The binder covers a largely hydrophobic patch on the C-terminal helices of a WD40 repeat domain-containing protein from Oscillatoriales, and reaches onto the neighboring strands and loops.

Target sequence: MQTIEAHSGWVLSVSFSPNGKSLASGGEDSTVKLWNLETTEAQILNGHLDIVISVSFSPDGKILASASNDRTVKLWKVADGTLLQTLEGHSGWVNSISFSPDGKTLASASEDNTLKLWNLDLDLDDLIRLGCDWLTNYLATHPEEEEIRKICQHG

Starting binder, a 65-residue miniprotein: QPKTLAELLKELANILKELFEFREKEEEAEEEGEEDEELEKEFSKLRSRFNITTQEIEEAEKANQ

This is the structural model for those sequences.
Amino acid sequence: MQTIEAHSGWVLSVSFSPNGKSLASGGEDSTVKLWNLETTEAQILNGHLDIVISVSFSPDGKILASASNDRTVKLWKVADGTLLQTLEGHSGWVNSISFSPDGKTLASASEDNTLKLWNLDLDLDDLIRLGCDWLTNYLATHPEEEEIRKICQHG
Amino acid sequence: QPKTLAELLKELANILKELFEFREKEEEAEEEGEEDEELEKEFSKLRSRFNITTQEIEEAEKANQ
């Protein structure tokens, strides 16, 4: 049995990396930590403004997600601990997160009574295409939006 | 106060303009051989705004039904 003194305050979530060599933890001290299980050394991931309730690795182990009472989900690059993205949109504490098996979707559950599905695989061209699809009827009734219409016809 | 559907659609149109402008910035950085952390952060913010705005549009359309 091995005991790790992980956080100042409650440790609220743990998750193993898919290869079993790393562990992530989230705590009441608003930090996320990435542990090397051989050395028990941790990389500290700062950025959340409140309690980190849930952590989860992507299926390929390259991304770590964290959910917080600051109403955000943050995505971290496991290799170097850099913050990749902050997912904003929940109006309440984010209590739980889960990756889809292919790693392309993240689900988040919140005290705002919603579950949100985040597409993590959408690149720039995908966003432009989807946005143009959303705006089809808008563009048809707003001839003054010439710039947007040109973007959607060519892009 | 909740935004109207018309306001949300205009907001999405503006996000599209920013996404297209971002494409040009990314192409210029690639030609100069630069990969930079600031561009990745900018794209992440645009993606988040897109997701929030489209979800609000979806909610507003349901309210109109």

The binder's first helix lies along target Leu124, Leu127, Ile128 and Leu135 and passes the acidic Glu145 and Glu147. Its second helix meets target Gln85, Trp118 and Trp134. Throughout, residues numbered up to 65 are the binder's, and higher numbers are the target's.

All structures here are modeled, so every effect on binding is a prediction, not a measurement. Each variant is built on and compared with the template, the best design so far.

## Variant 1: Glu26 to Met

Binder Glu26 only grazes target Leu124. Replacing it with Met is predicted to be neutral, and the template stands. Met26 finds no lasting contact, so the position probably lies too far out for a hydrophobic side chain to help.

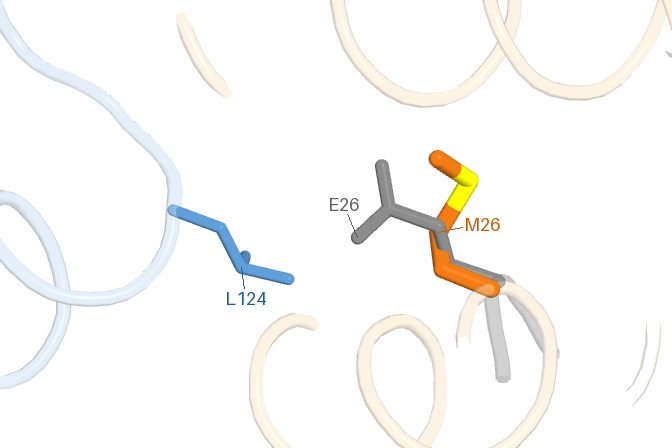
Glu26 to Met beside target Leu124, with the old side chain gray, the new one orange and the target blue. In every panel, a dashed line is a polar contact in that particular model; some don't hold up in repeat predictions, and the text doesn't count them.

## Variant 2: Lys17 to Arg, Glu26 to Met, Ser44 to Tyr

Lys17 forms a salt bridge with target Glu145 and rests against Glu147 and Ile148; Glu26 skims Leu124, and Ser44 meets Gln85. The combination is predicted to be tolerated, without gain, and is not kept. Arg17 bridges to both glutamates and Tyr44 reaches Leu84, while Met26 stays free. Extra contacts do not by themselves make a better design.

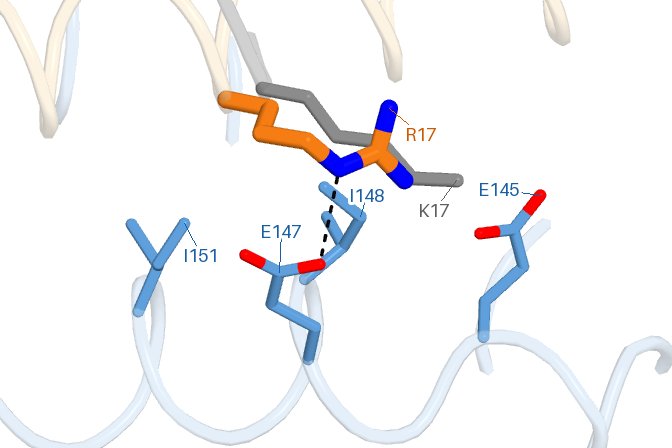
Lys17 to Arg, with target Glu145, Glu147, Ile148 and Ile151.

## Variant 3: Ser44 to Tyr, Asn51 to Leu

On the second helix, Ser44 touches target Gln85 and Asn51 lies against Trp118. The predicted effect is positive, and both substitutions enter the template. Tyr44 adds Leu84, Leu51 stays on Trp118, and nearby Ser48 gains a hydrogen bond to the Thr86 backbone. Leucine plausibly suits the indole ring better than a polar amide does, though neither substitution is tested alone.

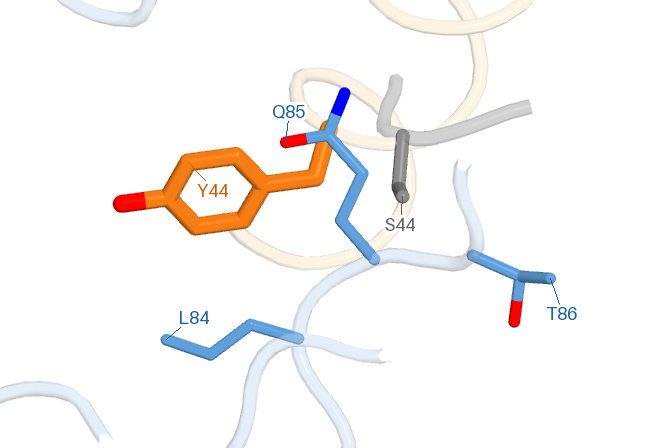
Ser44 to Tyr, with target Leu84, Gln85 and Thr86.

## Variant 4: Gln55 to Leu

Gln55 leans on target Lys116. Leucine here is expected to leave affinity unchanged, so Gln55 stays. Leu55 contacts Trp118 instead, apparently trading one partner for another of similar worth.

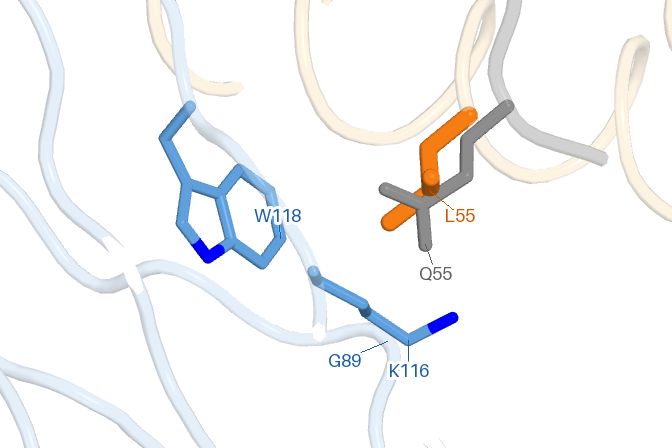
Gln55 to Leu, near target Gly89, Lys116 and Trp118.

## Variant 5: Leu19 to Val

Leu19 sits among target Leu124, Leu127 and Ile128. Valine is predicted to be tolerated, but is not adopted. The shorter side chain loses Leu124 and keeps the others, suggesting that this site need not be completely filled.

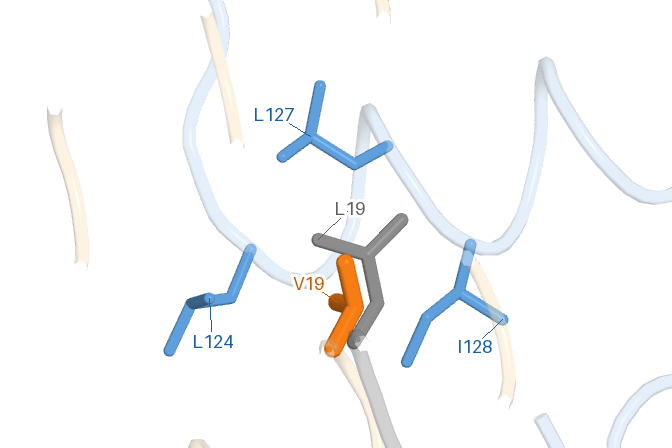
Leu19 to Val, among target Leu124, Leu127 and Ile128.

## Variant 6: Phe20 to Tyr, Lys41 to Arg

Phe20 rests on target Ile151, while Lys41 just reaches Thr82. The pair is predicted to be neutral and is set aside. Tyr20 keeps the same partner, and Arg41 only brushes Thr82, Leu83 and Leu84, so neither seems to add anything substantial.

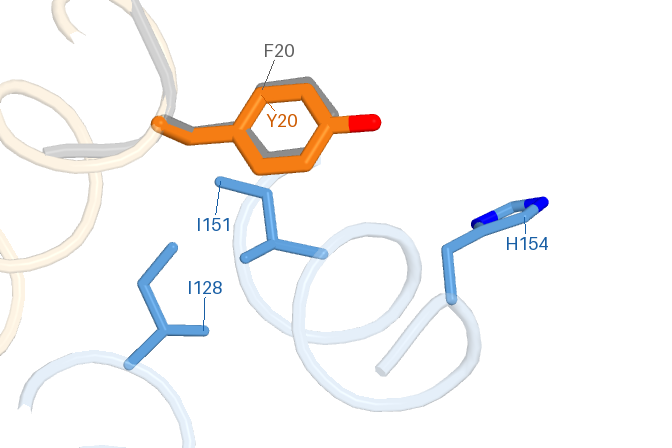
Phe20 to Tyr, with target Ile128, Ile151 and His154.

## Variant 7: Lys17 to Met, Phe20 to Trp

Lys17 pairs with target Glu145 and lies along Glu147 and Ile148; Phe20 touches Ile151. No change in affinity is expected, and the template remains. Met17 keeps the packing without the salt bridge, while Trp20 spreads onto Ile128 and His154. A loss and a gain may cancel, or both may matter little.

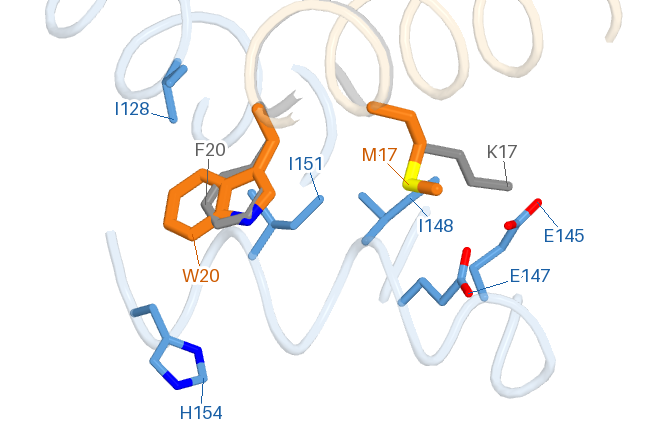
Lys17 to Met and Phe20 to Trp, with target Ile128, Glu145, Glu147, Ile148, Ile151 and His154.

## Variant 8: Phe43 to Met, Glu61 to Ile

Phe43 covers target Asp123, Leu124 and Leu127, whereas Glu61 sits at the fringe of Trp134. This variant is predicted to bind more weakly and is dropped. Met43 misses Leu127, and neighboring Arg47 loses its hydrogen bond to Gln85 and its contact with Leu120. Since Ile61 remains marginal, the missing ring is the likelier cause, though it is not isolated.

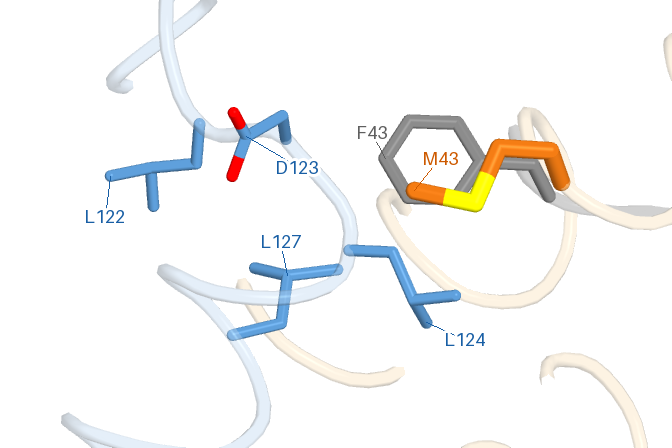
Phe43 to Met, with target Leu122, Asp123, Leu124 and Leu127.

## Variant 9: Leu19 to Lys

Leu19 occupies the cluster of target Leu124, Leu127 and Ile128. Lysine is predicted to be severely damaging and is rejected. The binder can no longer be placed reliably, so there are no new contacts to read. Burying a charge among hydrocarbon side chains, with nothing to replace its water, is the probable cost.

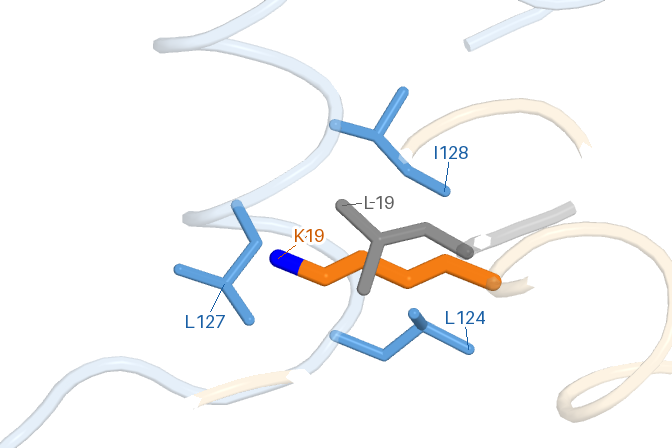
Leu19 to Lys, with target Leu124, Leu127 and Ile128.

## Variant 10: Ser48 to Gly

Ser48 touches target Gln85 and hydrogen-bonds to the Thr86 backbone. Removing its side chain is expected to enhance affinity, and Gly48 joins the template. Glycine hardly meets Gln85, and Arg47 loses a hydrogen bond to the Leu122 backbone, so the contacts do not explain the gain. Perhaps the helix sits more easily against the strand with nothing in between.

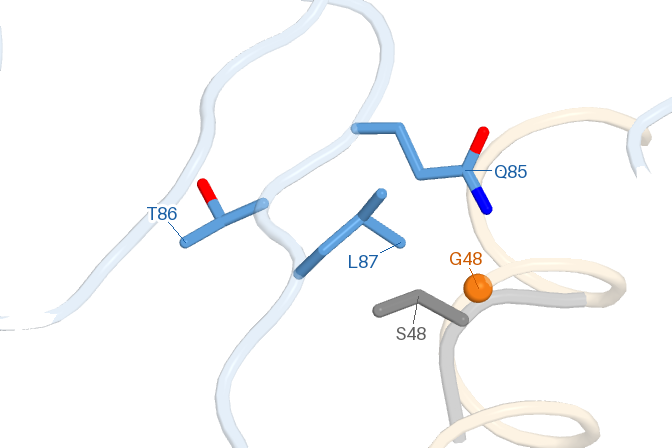
Ser48 to Gly, opposite target Gln85, Thr86 and Leu87.

## Variant 11: Ala13 to Leu, Glu59 to Leu

Ala13 contacts target Ile148, and Glu59 forms a salt bridge with Lys116. Together the leucines are predicted to be neutral, and neither is retained. Leu13 extends to Leu135, Tyr138 and Glu145, but Leu59 has no stable partner, and Arg23 loses its salt bridge with Asp125. Added packing may be offset by lost charge pairs.

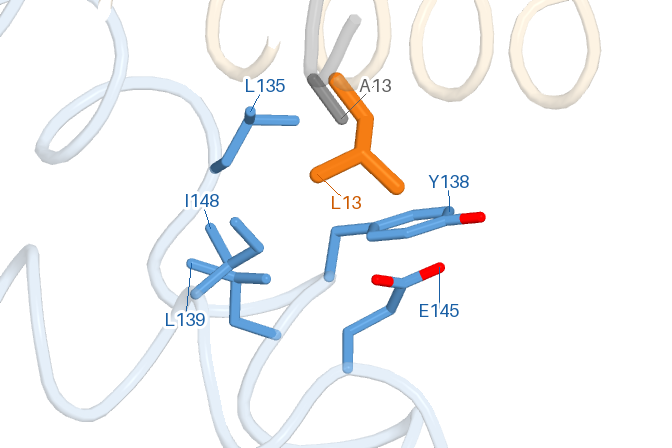
Ala13 to Leu, with target Leu135, Tyr138, Glu145 and Ile148.

## Variant 12: Glu61 to Gln

Glu61 makes only glancing contact with target Trp134. The amide is predicted to be tolerated, leaving the template as it is. Gln61 is just as peripheral, so the charge here probably counts for little.

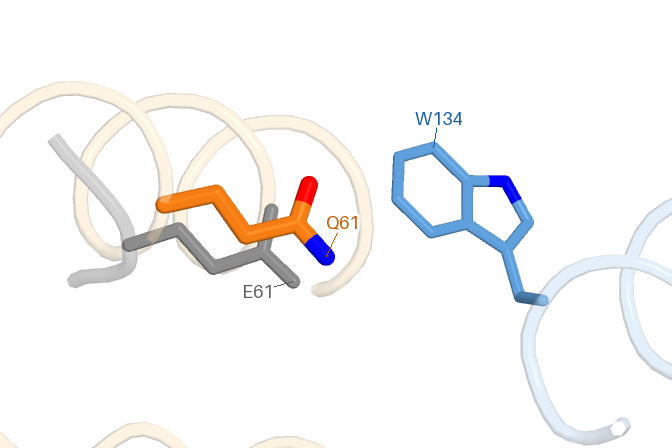
Glu61 to Gln, beside target Trp134.

## Variant 13: Lys17 to Arg, Leu19 to Thr

In the current template, Lys17 lies against target Glu147 and Ile148 without a salt bridge, and Leu19 touches Leu124, Leu127 and Ile128. The pair is predicted to be advantageous and is carried forward. Arg17 bridges to Glu145 and Glu147, while Thr19, uncharged and shaped like valine, keeps Leu127 and Ile128. Phe20 and Arg23 also settle onto Ile128. Arg17 makes the same bridges in variant 2 without benefit, so the gain may depend on this combination or on the altered template.

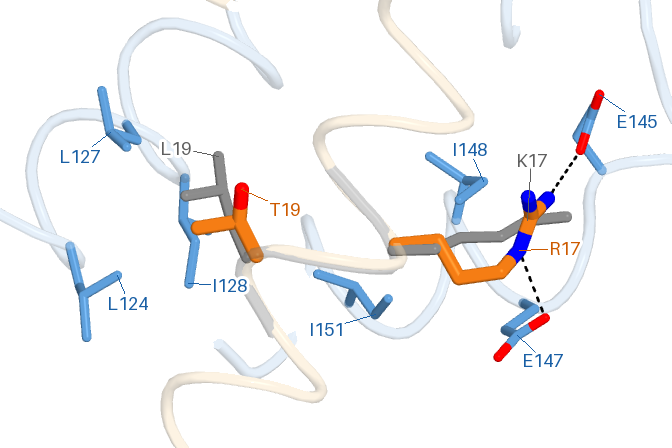
Lys17 to Arg and Leu19 to Thr, with target Leu124, Leu127, Ile128, Glu145, Glu147 and Ile148.

## Variant 14: Glu26 to Asp, Gly48 to Met

Glu26 and Gly48 lightly touch target Leu124 and Gln85, respectively. The predicted effect is strongly negative, and both substitutions are discarded. Asp26 stays marginal, whereas Met48 presses on Gln85 and Leu87. Arg47 loses its hydrogen bond to Gln85, and Gln55 leaves Trp118. Bulk at position 48 may wedge the helix away, consistent with glycine outdoing serine, although Asp26 could share the blame.

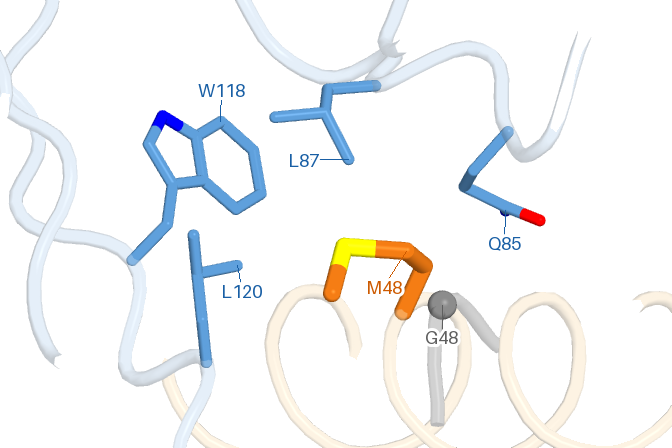
Gly48 to Met, with target Gln85, Leu87, Trp118 and Leu120.

## Variant 15: Leu16 to Ala, Arg47 to Met

Leu16 contacts target Ile128 and Cys132. Arg47 hydrogen-bonds to Gln85 and the Leu120 backbone, and lies along Leu120 and Leu127. These substitutions are expected to reduce affinity sharply and are not kept. No dependable bound arrangement emerges. Alanine offers less hydrophobic surface, and methionine cannot donate arginine's hydrogen bonds; either loss, or both, could be responsible.

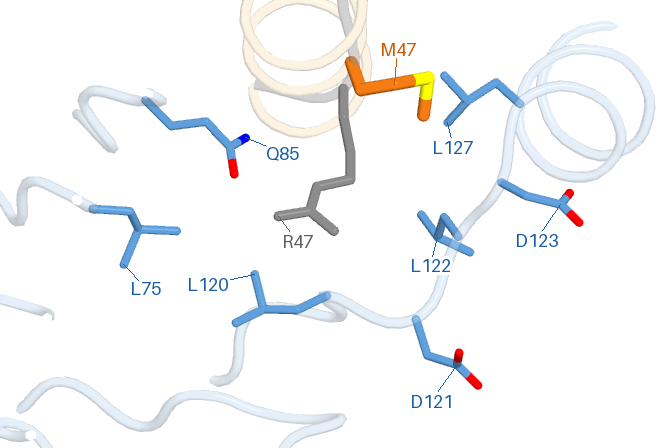
Arg47 to Met, overlaid on the template's pose, with target Gln85, Leu120, Leu122 and Leu127.

## Variant 16: Leu16 to Val, Phe22 to Val, Ile52 to Asn

Leu16 meets target Ile128 and Cys132, Phe22 rests on Leu124, and Ile52 only skirts Thr86, Leu87, Glu88 and Trp118. The variant is predicted to bind more tightly and becomes the template. Val16 shifts to Gly131 and Leu135, and Val22 retains Leu124. Asn52 nestles against Leu87 and Glu88, hydrogen-bonding to the backbone of Thr86 and Glu88. Matching an amide to exposed backbone is an appealing explanation, but the valines may contribute too.

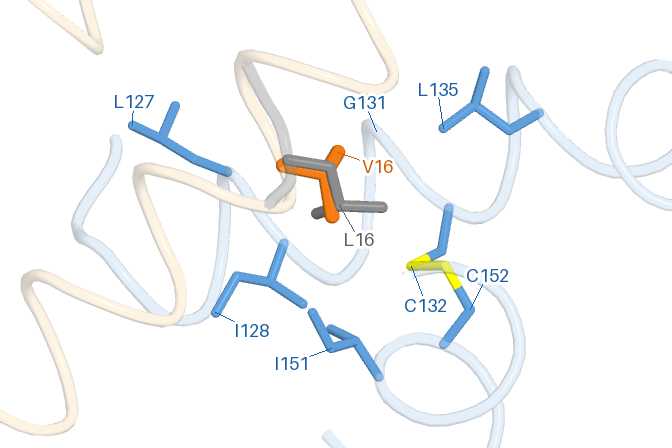
Leu16 to Val, with target Ile128, Gly131, Cys132 and Leu135.

## Variant 17: Lys41 to Ser, Phe50 to Glu

Lys41 grazes target Thr82, while Phe50 sits among Leu122, Leu127 and Leu130. The pair is predicted to be deleterious, so the template stands. Ser41 has no persistent contact. Glu50 keeps Leu127 and hydrogen-bonds to the Gly131 backbone, but gives up Leu122 and Leu130. Putting a carboxylate on this leucine-rich surface probably costs more than the hydrogen bond returns, though Ser41 cannot be excluded.

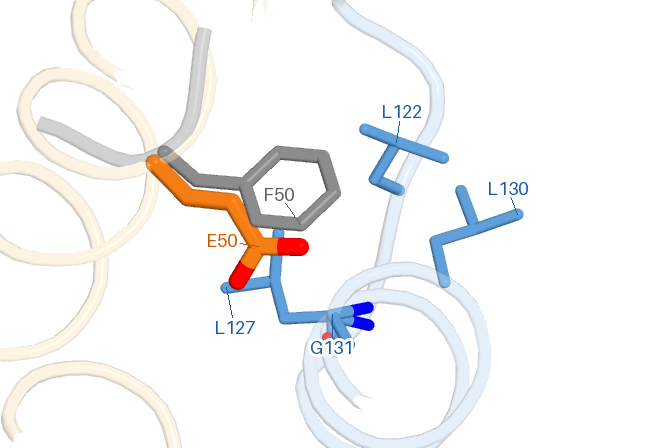
Phe50 to Glu, with target Leu122, Leu127, Leu130 and Gly131.

## The resulting design

Variant 16 is the best overall and is predicted to bind much more tightly than the starting binder. It carries Val16, Arg17, Thr19, Val22, Tyr44, Gly48, Leu51 and Asn52.

Final sequence: QPKTLAELLKELANIVRETFEVREKEEEAEEEGEEDEELEKEFYKLRGRFLNTTQEIEEAEKANQ

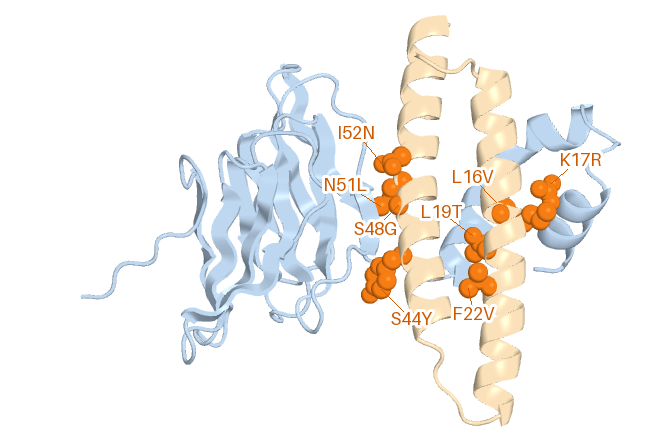
The final complex, with the target pale blue, the binder pale orange and the substituted side chains as orange spheres.

## What this target wants

The predictions favor a hydrophobic center against the target's helices: binder Leu9, Leu12 and Val16 around Leu135, and aromatic rings at positions 43 and 50 over Leu122 and Leu127. Position 19 accepts leucine, valine or threonine, all uncharged.

Around that center, the favored designs match polar groups to specific partners. Arg47 and Asn52 hydrogen-bond to target backbone, while Lys10, Arg17 and Arg23 face acidic residues. Beside the strands, glycine is preferred at 48, with Tyr44 on target Leu84 and Leu51 on Trp118. Of the adopted substitutions, only Gly48 is tested alone.

The predictions argue against lysine at 19 and, from combined substitutions, against charge at 50, bulk at 48, losing the ring at 43, and trimming 16 to alanine while removing Arg47. They show no reward for the changes tried at peripheral positions 26, 41 and 61.